Scientist: A surface of helices and short loops, with greasy side chains scattered among polar and positively charged ones, needs a partner that can cover the former without stranding the latter. That is the problem posed by this site on Importin-4 from Clupeocephala.

The target sequence is MTEELELILSQLTQPDNAVIQQATVQLKQAFKDPAIIPALCAVMSGSQNPQIRQSAAVMLRLRVKKHWKKINPNDRESLKTVVLQAFMQETEHTVQHSLSQLCAMMVKHETPDRWPDLLQLLNQATKSSNPHDRQVGLCC

The starting nanobody is QVQLQESGGGLVQAGGSLRLSCAASGNTEGIIRPGWYRQAPGKEREFVAGINFDETKYADSVKGRFTISRDNAKNTVYLQMNSLKPEDTAVYYCAAFDLADLELYWGQGTQVTVSS

Here is the predicted structure of the unmutated complex.
């Protein structure tokens, strides 16, 4: 799923309409499988292509916005962990922005006591000398 | 549901310039890879220029003459067309992919005519 998803996302950027159309059919089919959520998480945190990491973050944010309760509980918990890890390790500013938007969207659906890793990170960020850690706290 | 609207086409002399605009409206939060295509009479639609993430790409026939840019605050993409040639005569279409509904959207097109 993950390697196939990365290929599909790269094909969406091609100028050839036939390539885009075929990739779109494949992507729509992939979104029918619940495994799409962990696959998007893997791409968001692991792809070597920052454009693909960004696209995964945007698609996850749109899923969270409209379908949070339809995401199974285990994948919600994994997403909470992965988004924080990805944001902390991300170096491309445009991807960092998309990750922060994803995090902010998740906060709209989740009370702080149901996301203890975020609360712990925010507490550590207010005491940290690392500017990146403090930026995570401000974005949330 | 995204709508794309082109403007700025018209008639221009060879060597002249035009600037096309593509305004996106509706729910644009998932829009990626905005770009321009063109279709001359009797020919297939062809890629002209696109923005993908922070990179621009151009068809060989327009490199050095056309520049694509965007203004995210206005949800608008531009195509600056300089040193126009009669061969650039076509209907120019704006296109973008929406990650929200997994669809490629097209504008209705704007005519560019370059006279000798």
């Amino acid at each position: 799923m993950t390697e196939e998803l990365e290929l599909i996302l790269s094909q969406l950027t091609q100028p050839d309409n036939a390539v885009i159309q075929q990739a779109t059919v494949q992507l729509k089919q992939a979104f029918k499988d619940p495994a799409i959520i962990p696959a998007l998480c893997a791409v968001m945190s692991g792809s070597q292509n920052p454009q693909i990491r960004q696209s995964a973050a945007v698609m996850l944010r749109l899923r969270v916005k409209k379908h949070w309760k339809k995401i199974n509980p285990n994948d919600r918990e994994s997403l909470k962990t992965v988004v924080l890890q990805a944001f902390m390790q991300e170096t491309e500013h445009t991807v960092q922005h998309s990750l922060s938007q994803l995090c902010a969207m998740m906060v709209k659906h989740e009370t702080p006591d149901r996301w203890p890793d975020l609360l712990q990170l925010l507490n550590q960020a207010t005491k940290s000398s690392n500017p990146h850690d403090r930026q995570v706290g401000l974005c949330c | 549901q995204v709508q794309l609207q082109e403007s700025g086409g018209g008639l221009v002399q060879a060597g002249g310039s035009l600037r096309l605009s593509c305004a996106a409206s509706g729910n644009t939060e998932g829009i990626i890879r905005p770009g321009w295509y063109r279709q001359a009479p009797g020919k297939e639609r062809e890629f002209v220029a696109g923005i993908n993430f922070d990179e621009t790409k151009y068809a060989d026939s327009v490199k050095g003459r056309f520049t694509i840019s965007r203004d995210n605050a206005k949800n608008t993409v531009y195509l600056q067309m300089n040193s126009l040639k009669p061969e650039d005569t076509a209907v120019y279409y704006c296109a973008a992919f929406d990650l929200a509904d997994l669809e490629l959207y097209w504008g209705q097109g704007t005519q560019v005519t370059v006279s000798s």

Colleague: All structures and binding effects here are computed estimates that experiments would have to confirm. Numbering runs sequentially along each chain, not by an antibody scheme. Each variant mutates the template, the best nanobody so far, and is compared with it.

Scientist: Say whether Phe53Lys/Leu102Val/Leu104Val raises binding.

Colleague: It doesn't; predicted binding falls sharply. In CDR2, Phe53 lies against target Pro50, Gln51, Gln54, Thr94 and Val95, whereas lysine finds no stable partner. In CDR3, Val102 keeps leucine's contacts, but Val104 only grazes target Ile20. Losing the ring is a plausible cause, though not an isolated one.

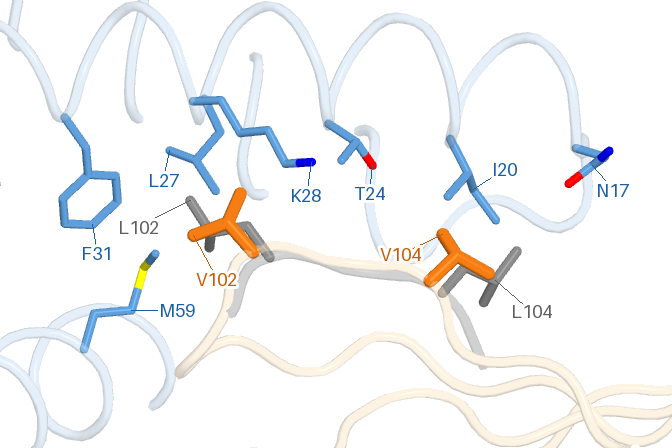
Leu102Val/Leu104Val near target Ile20, Leu27 and Phe31, with old side chains gray, new ones orange and target residues blue. Here and below, any dashes link polar atoms that lie close in one sampled model; some don't hold up in repeat predictions, and the text doesn't count them.

Scientist: Does Asp54Thr/Lys57Tyr/Phe97Tyr make the nanobody less effective at binding?

Colleague: No, it is predicted to be more effective, and becomes the template. In CDR3, Tyr97 keeps phenylalanine's packing on target Leu12 and Thr24, adds Ile20, and hydrogen-bonds to Thr24. A ring with a hydroxyl seems to suit this mixed patch. The CDR2 mutations make little contact, but may still contribute.

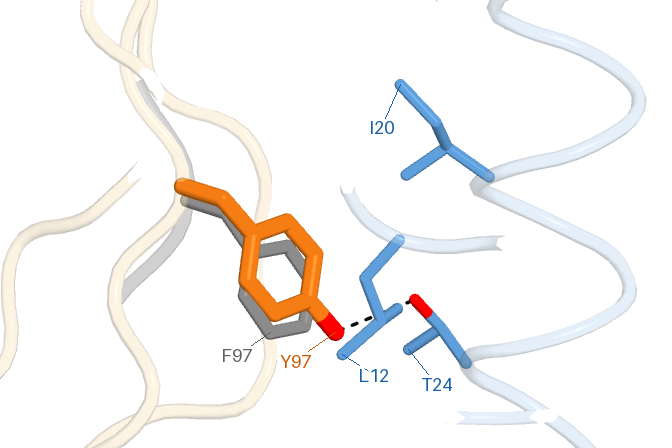
Phe97Tyr beside target Leu12, Ile20 and Thr24.

Scientist: If we make Gly30Val/Tyr97Arg/Leu102Ile, do we lose affinity?

Colleague: Yes, predicted affinity falls steeply. No reliable binding arrangement emerges, so there are no new contacts to interpret. Arginine may be ill suited to the partly greasy patch under Tyr97, but CDR1 also loses a flexible glycine.

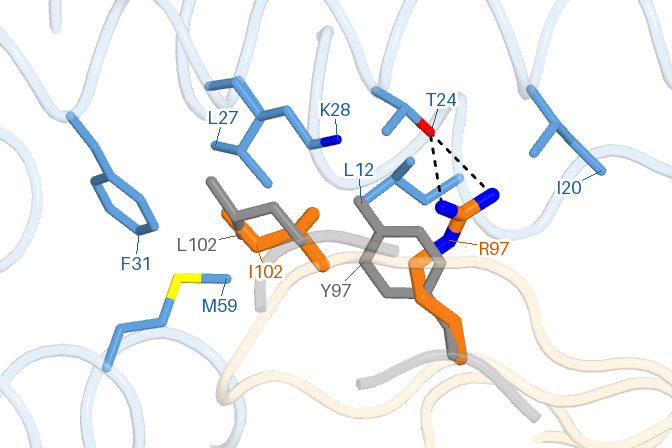
Tyr97Arg/Leu102Ile with target Leu12, Ile20, Leu27 and Phe31.

Scientist: Does binding get worse or better with Arg33Val/Phe53Trp/Tyr97Val?

Colleague: Much worse, the predictions say. In CDR1, position 33 loses its hold on target Thr13. The bulkier Trp53 gives up target Gln54 and Val95, and little Val97 reaches only Leu12, with no bond to Thr24. Three contact points weaken together.

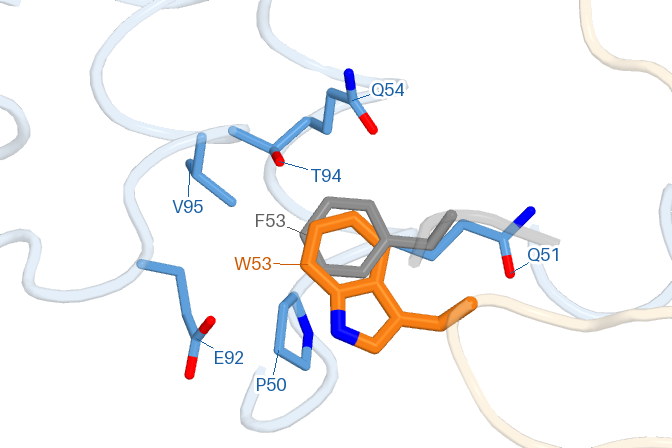
Phe53Trp among target Pro50, Gln51, Gln54 and Thr94.

Scientist: Say whether Arg33Thr/Leu99Ile/Leu104Ser raises binding.

Colleague: It doesn't; predicted binding is about flat, so the template stays. Thr33 retains target Thr13 and hydrogen-bonds to the Leu12 backbone. Ile99, in CDR3, keeps target Val58 and Met59 but loses Ser55. Position 104 makes only glancing contact before and after, which may explain why serine is tolerated.

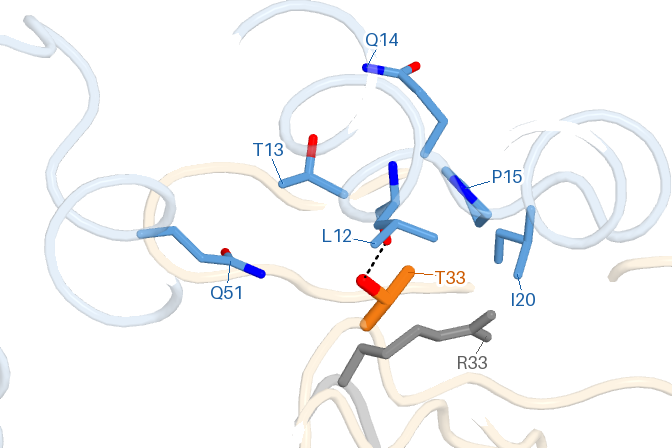
Arg33Thr beside target Leu12, Thr13 and Pro15.

Scientist: Does Glu29Asp/Arg33Leu/Asn52Val make it a less effective binder?

Colleague: Yes, far less effective in the predictions. In CDR1, the shorter Asp29 keeps the salt bridge to target Arg61 but loses Lys65 and Leu62. Val52, in CDR2, cannot reproduce asparagine's side-chain hydrogen bonds. Leu33 shifts from target Thr13 to Ile20, and framework Tyr37 loses its bond to the target's Pro15 backbone.

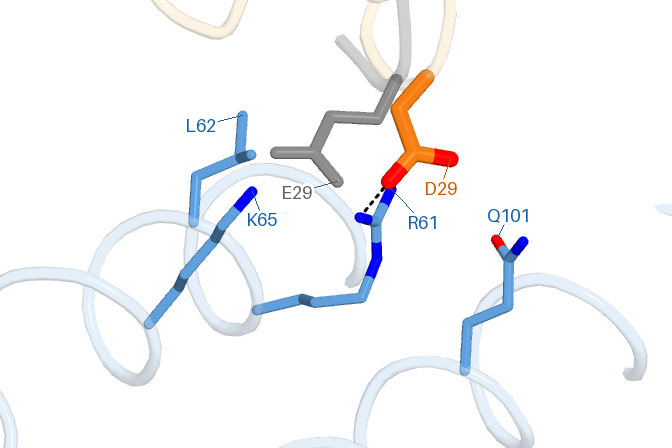
Glu29Asp facing target Arg61, Leu62 and Lys65.

Scientist: If we make Arg33Tyr/Asn52Thr, do we lose affinity?

Colleague: Yes, predicted affinity falls. Tyr33 adds packing on target Leu12 and a hydrogen bond to Ser55. However, Thr52 bonds only to target Gln51, where asparagine also bonded to Thr13, and the nanobody's Tyr37 again loses its backbone bond. New contacts need not mean a better fit.

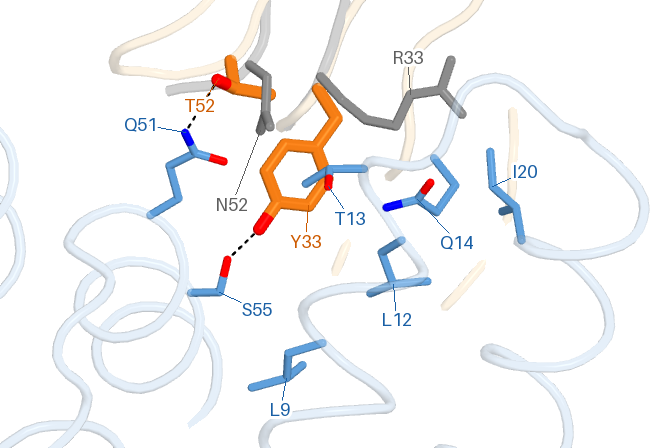
Arg33Tyr/Asn52Thr near target Leu12, Thr13, Gln51 and Ser55.

Scientist: Is binding worse or better with Glu29Asp/Arg33Leu/Phe53Tyr?

Colleague: Worse, most likely, going by the predictions. Tyr53 gains a hydrogen bond to target Glu92 but leaves Gln54 and Val95. Asp29 again misses target Lys65, and with Leu33 present the nanobody's Tyr37 bond is missing once more. No mutation can be blamed alone.

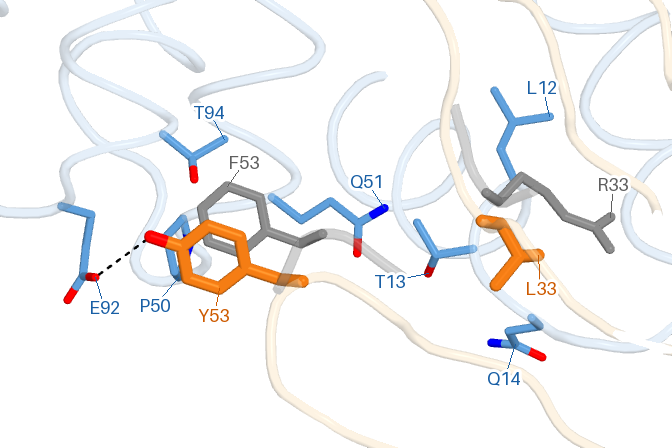
Arg33Leu/Phe53Tyr with target Thr13, Gln14, Gln51 and Glu92.

Scientist: Say whether Arg33Phe/Leu99Ile/Ala100Glu raises binding.

Colleague: It doesn't; it lowers predicted binding. Ile99 loses target Ser55, and Glu100 puts a charge against greasy target Leu62, where alanine sat, without gaining a salt bridge. Phe33 spreads over target Thr13, Gln14 and Pro15, yet the nanobody's Tyr37 bond goes. I infer that nonpolar or aromatic replacements at 33 may unsettle the fit against this loop.

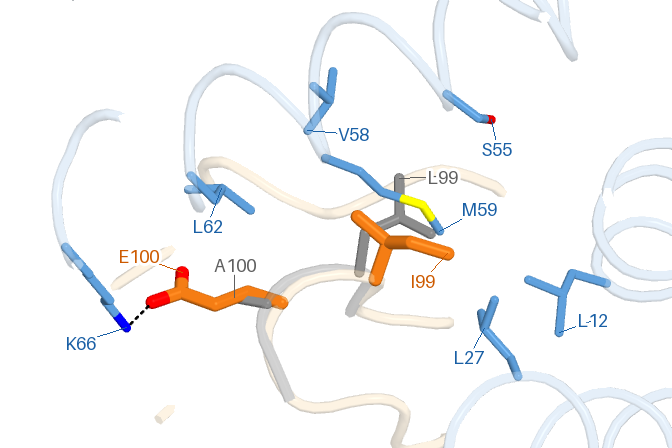
Leu99Ile/Ala100Glu near target Ser55, Val58, Met59 and Leu62.

Scientist: Does Asn52Tyr/Phe53Gln/Thr54Gln leave it less effective at binding?

Colleague: Yes, less effective, as modelled. Tyr52 gains a hydrogen bond to target Ser55 but loses one to Thr13, and binder Gln54 rests on target Thr94. Gln53 bonds to target Pro50, Gln51 and Gln54, while giving up Thr94 and Val95. Polar bonds, which compete with water, may not repay the lost ring packing.

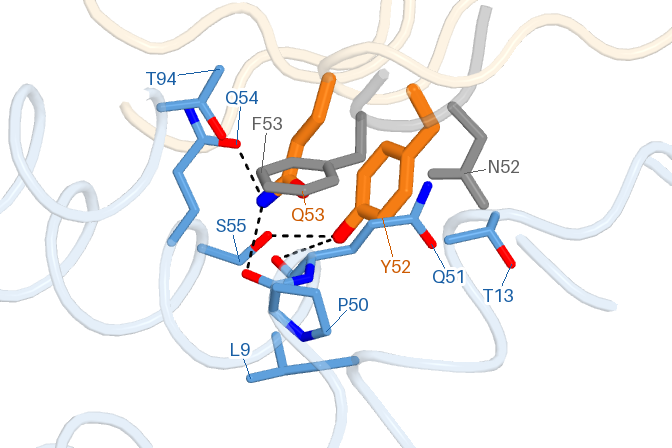
Asn52Tyr/Phe53Gln beside target Thr13, Pro50, Gln51 and Gln54.

Scientist: If we make Leu102Ile/Glu103Gln, do we lose affinity?

Colleague: No, we are predicted to gain it, and this becomes the template. Ile102 touches the same target residues as leucine: Leu27, Lys28 and Phe31. Gln103 brushes target Thr24, replacing a CDR3 charge that had no steady partner, and the nanobody's Leu104 settles onto target Ile20. These modest shifts don't fully explain the gain.

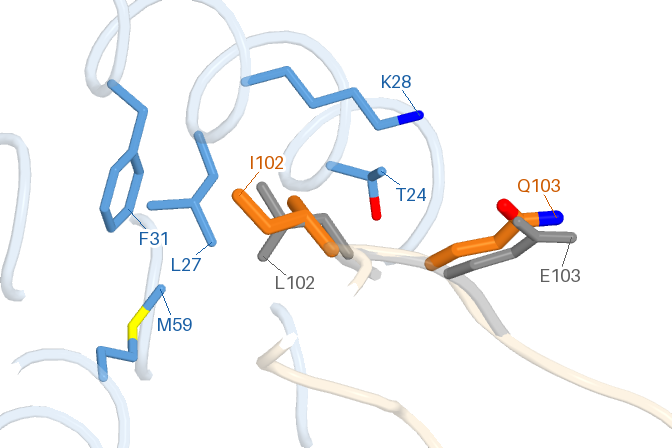
Leu102Ile/Glu103Gln near target Thr24, Leu27, Lys28 and Phe31.

Scientist: Does binding get worse or better with Ile32Met/Asn52Ile/Phe53Tyr?

Colleague: Better, by the predictions, so it is the new template. Flexible Met32, in CDR1, reaches target Leu12, where isoleucine only skimmed Ser55. Ile52 trades hydrogen bonds for packing on target Thr13 and Gln51. This time Tyr53 keeps all of phenylalanine's contacts while bonding to target Glu92. Tyrosine also appeared in a weaker variant, so its companions seem to matter.

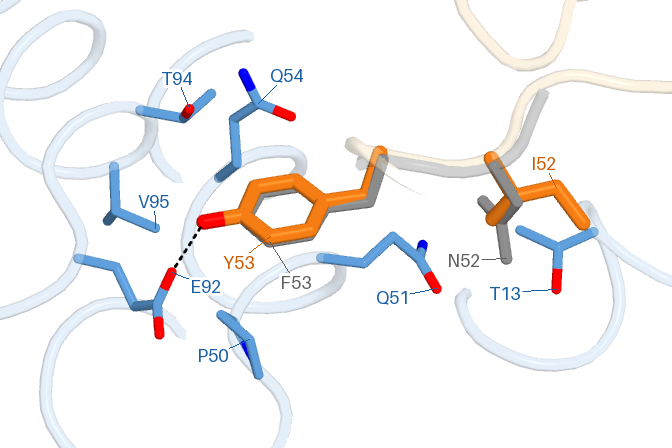
Asn52Ile/Phe53Tyr with target Thr13, Gln51, Glu92 and Val95.

Scientist: Say whether Tyr53His/Tyr97Leu raises binding.

Colleague: It doesn't; predicted binding drops. The smaller His53 hydrogen-bonds to target Gln51 and Ser55 but loses Glu92, Thr94, Val95 and Pro50. Leu97 keeps only target Leu12. Neither seems to span its patch as tyrosine does.

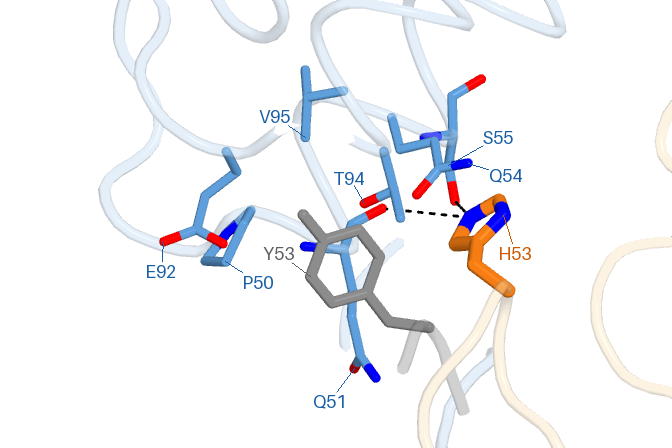
Tyr53His among target Gln51, Ser55, Glu92 and Thr94.

Scientist: Does Tyr53Trp/Tyr97Arg/Leu104Tyr make it less effective at binding?

Colleague: Yes, it is predicted to be far less effective. The complex is too uncertain for contacts to explain why. Trp53 and Arg97 have each appeared in another much weaker variant, which makes them suspects, but neither is tested alone.

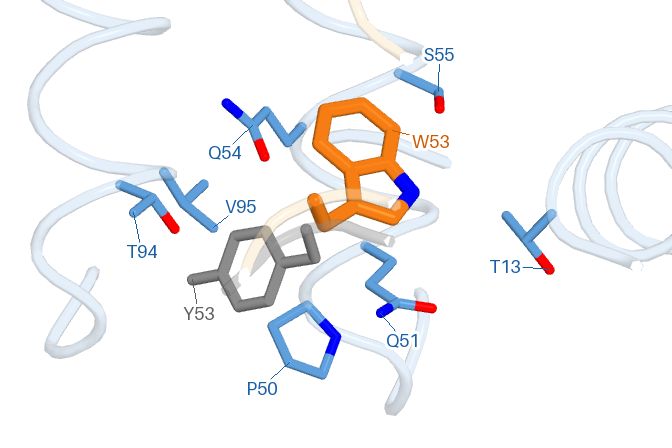
Tyr53Trp near target Pro50, Gln51, Thr94 and Val95.

Scientist: If we make Arg33Gly/Ile102Tyr, do we lose affinity?

Colleague: Yes, predicted affinity falls heavily, and no dependable complex is modelled. Glycine removes the side chain that, in this template, bonds to the backbone of target Leu12 and Gln14. Tyrosine might also be too large for isoleucine's place against target Leu27 and Phe31.

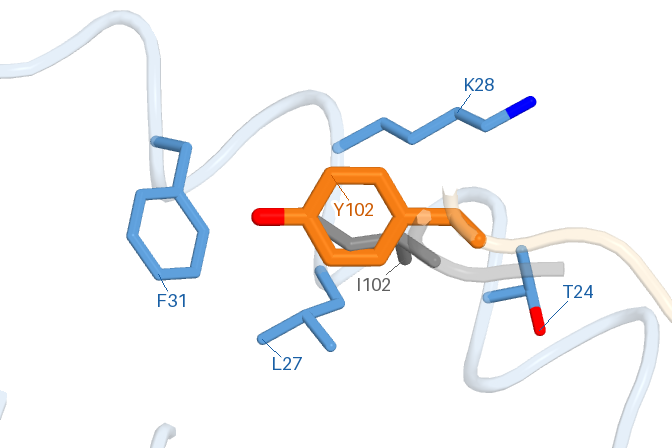
Ile102Tyr beside target Leu27, Lys28 and Phe31.

Scientist: Is binding worse or better with Glu29Asp/Gln103Arg?

Colleague: Most likely neither; the prediction is about level, and the template stays. Here Asp29 keeps salt bridges to both target Arg61 and Lys65, though it loses the backbone hydrogen bond to Arg61. Position 103 hardly meets the target either way. Aspartate alone therefore may not explain the earlier losses.

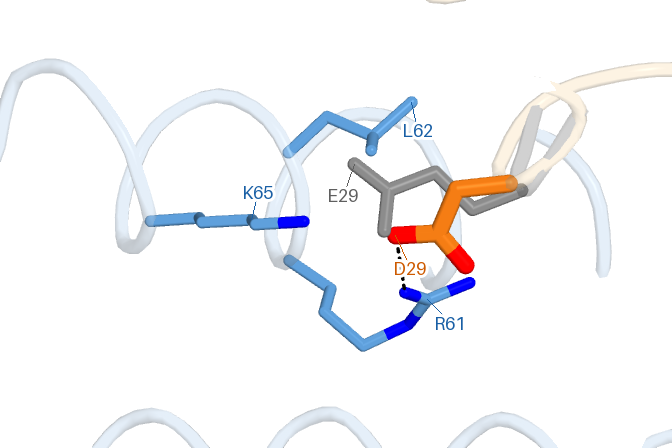
Glu29Asp alongside target Arg61, Leu62 and Lys65.

Scientist: Which design comes out best overall?

Colleague: The one carrying Ile32Met/Asn52Ile/Phe53Tyr/Asp54Thr/Lys57Tyr/Phe97Tyr/Leu102Ile/Glu103Gln. It is predicted to bind far better than the start, with a confidently modelled interface.

Its sequence is QVQLQESGGGLVQAGGSLRLSCAASGNTEGIMRPGWYRQAPGKEREFVAGIIYTETYYADSVKGRFTISRDNAKNTVYLQMNSLKPEDTAVYYCAAYDLADIQLYWGQGTQVTVSS

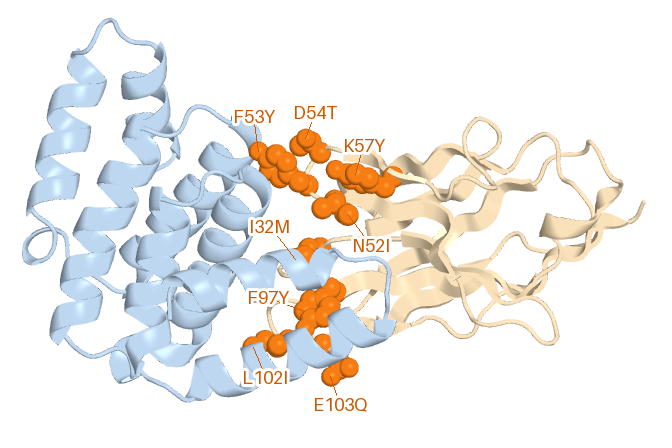
The final complex, with the target pale blue, the binder pale orange and side chains that differ from the start as orange spheres.

Scientist: So what does this target want from a binder?

Colleague: The predictions favor tyrosines that both pack and hydrogen-bond: at 53, reaching target Glu92, and at 97, reaching target Thr24. They favor aliphatic side chains at 99, against target Val58 and Met59, and at 102, against target Leu27 and Phe31, with Met32 and Ile52 adding packing.

Position 29 suits an acid facing target Arg61 and Lys65. Position 33 suits arginine, or perhaps threonine, able to bond to the target's Leu12 backbone, while framework Tyr37 and Phe47 cover target Pro15. Position 103 appears more forgiving.

The predictions argue against lysine, glutamine, histidine or tryptophan at 53, aliphatic residues or arginine at 97, and glycine, nonpolar or aromatic residues at 33. Every variant combines mutations, so each of these preferences is an inference.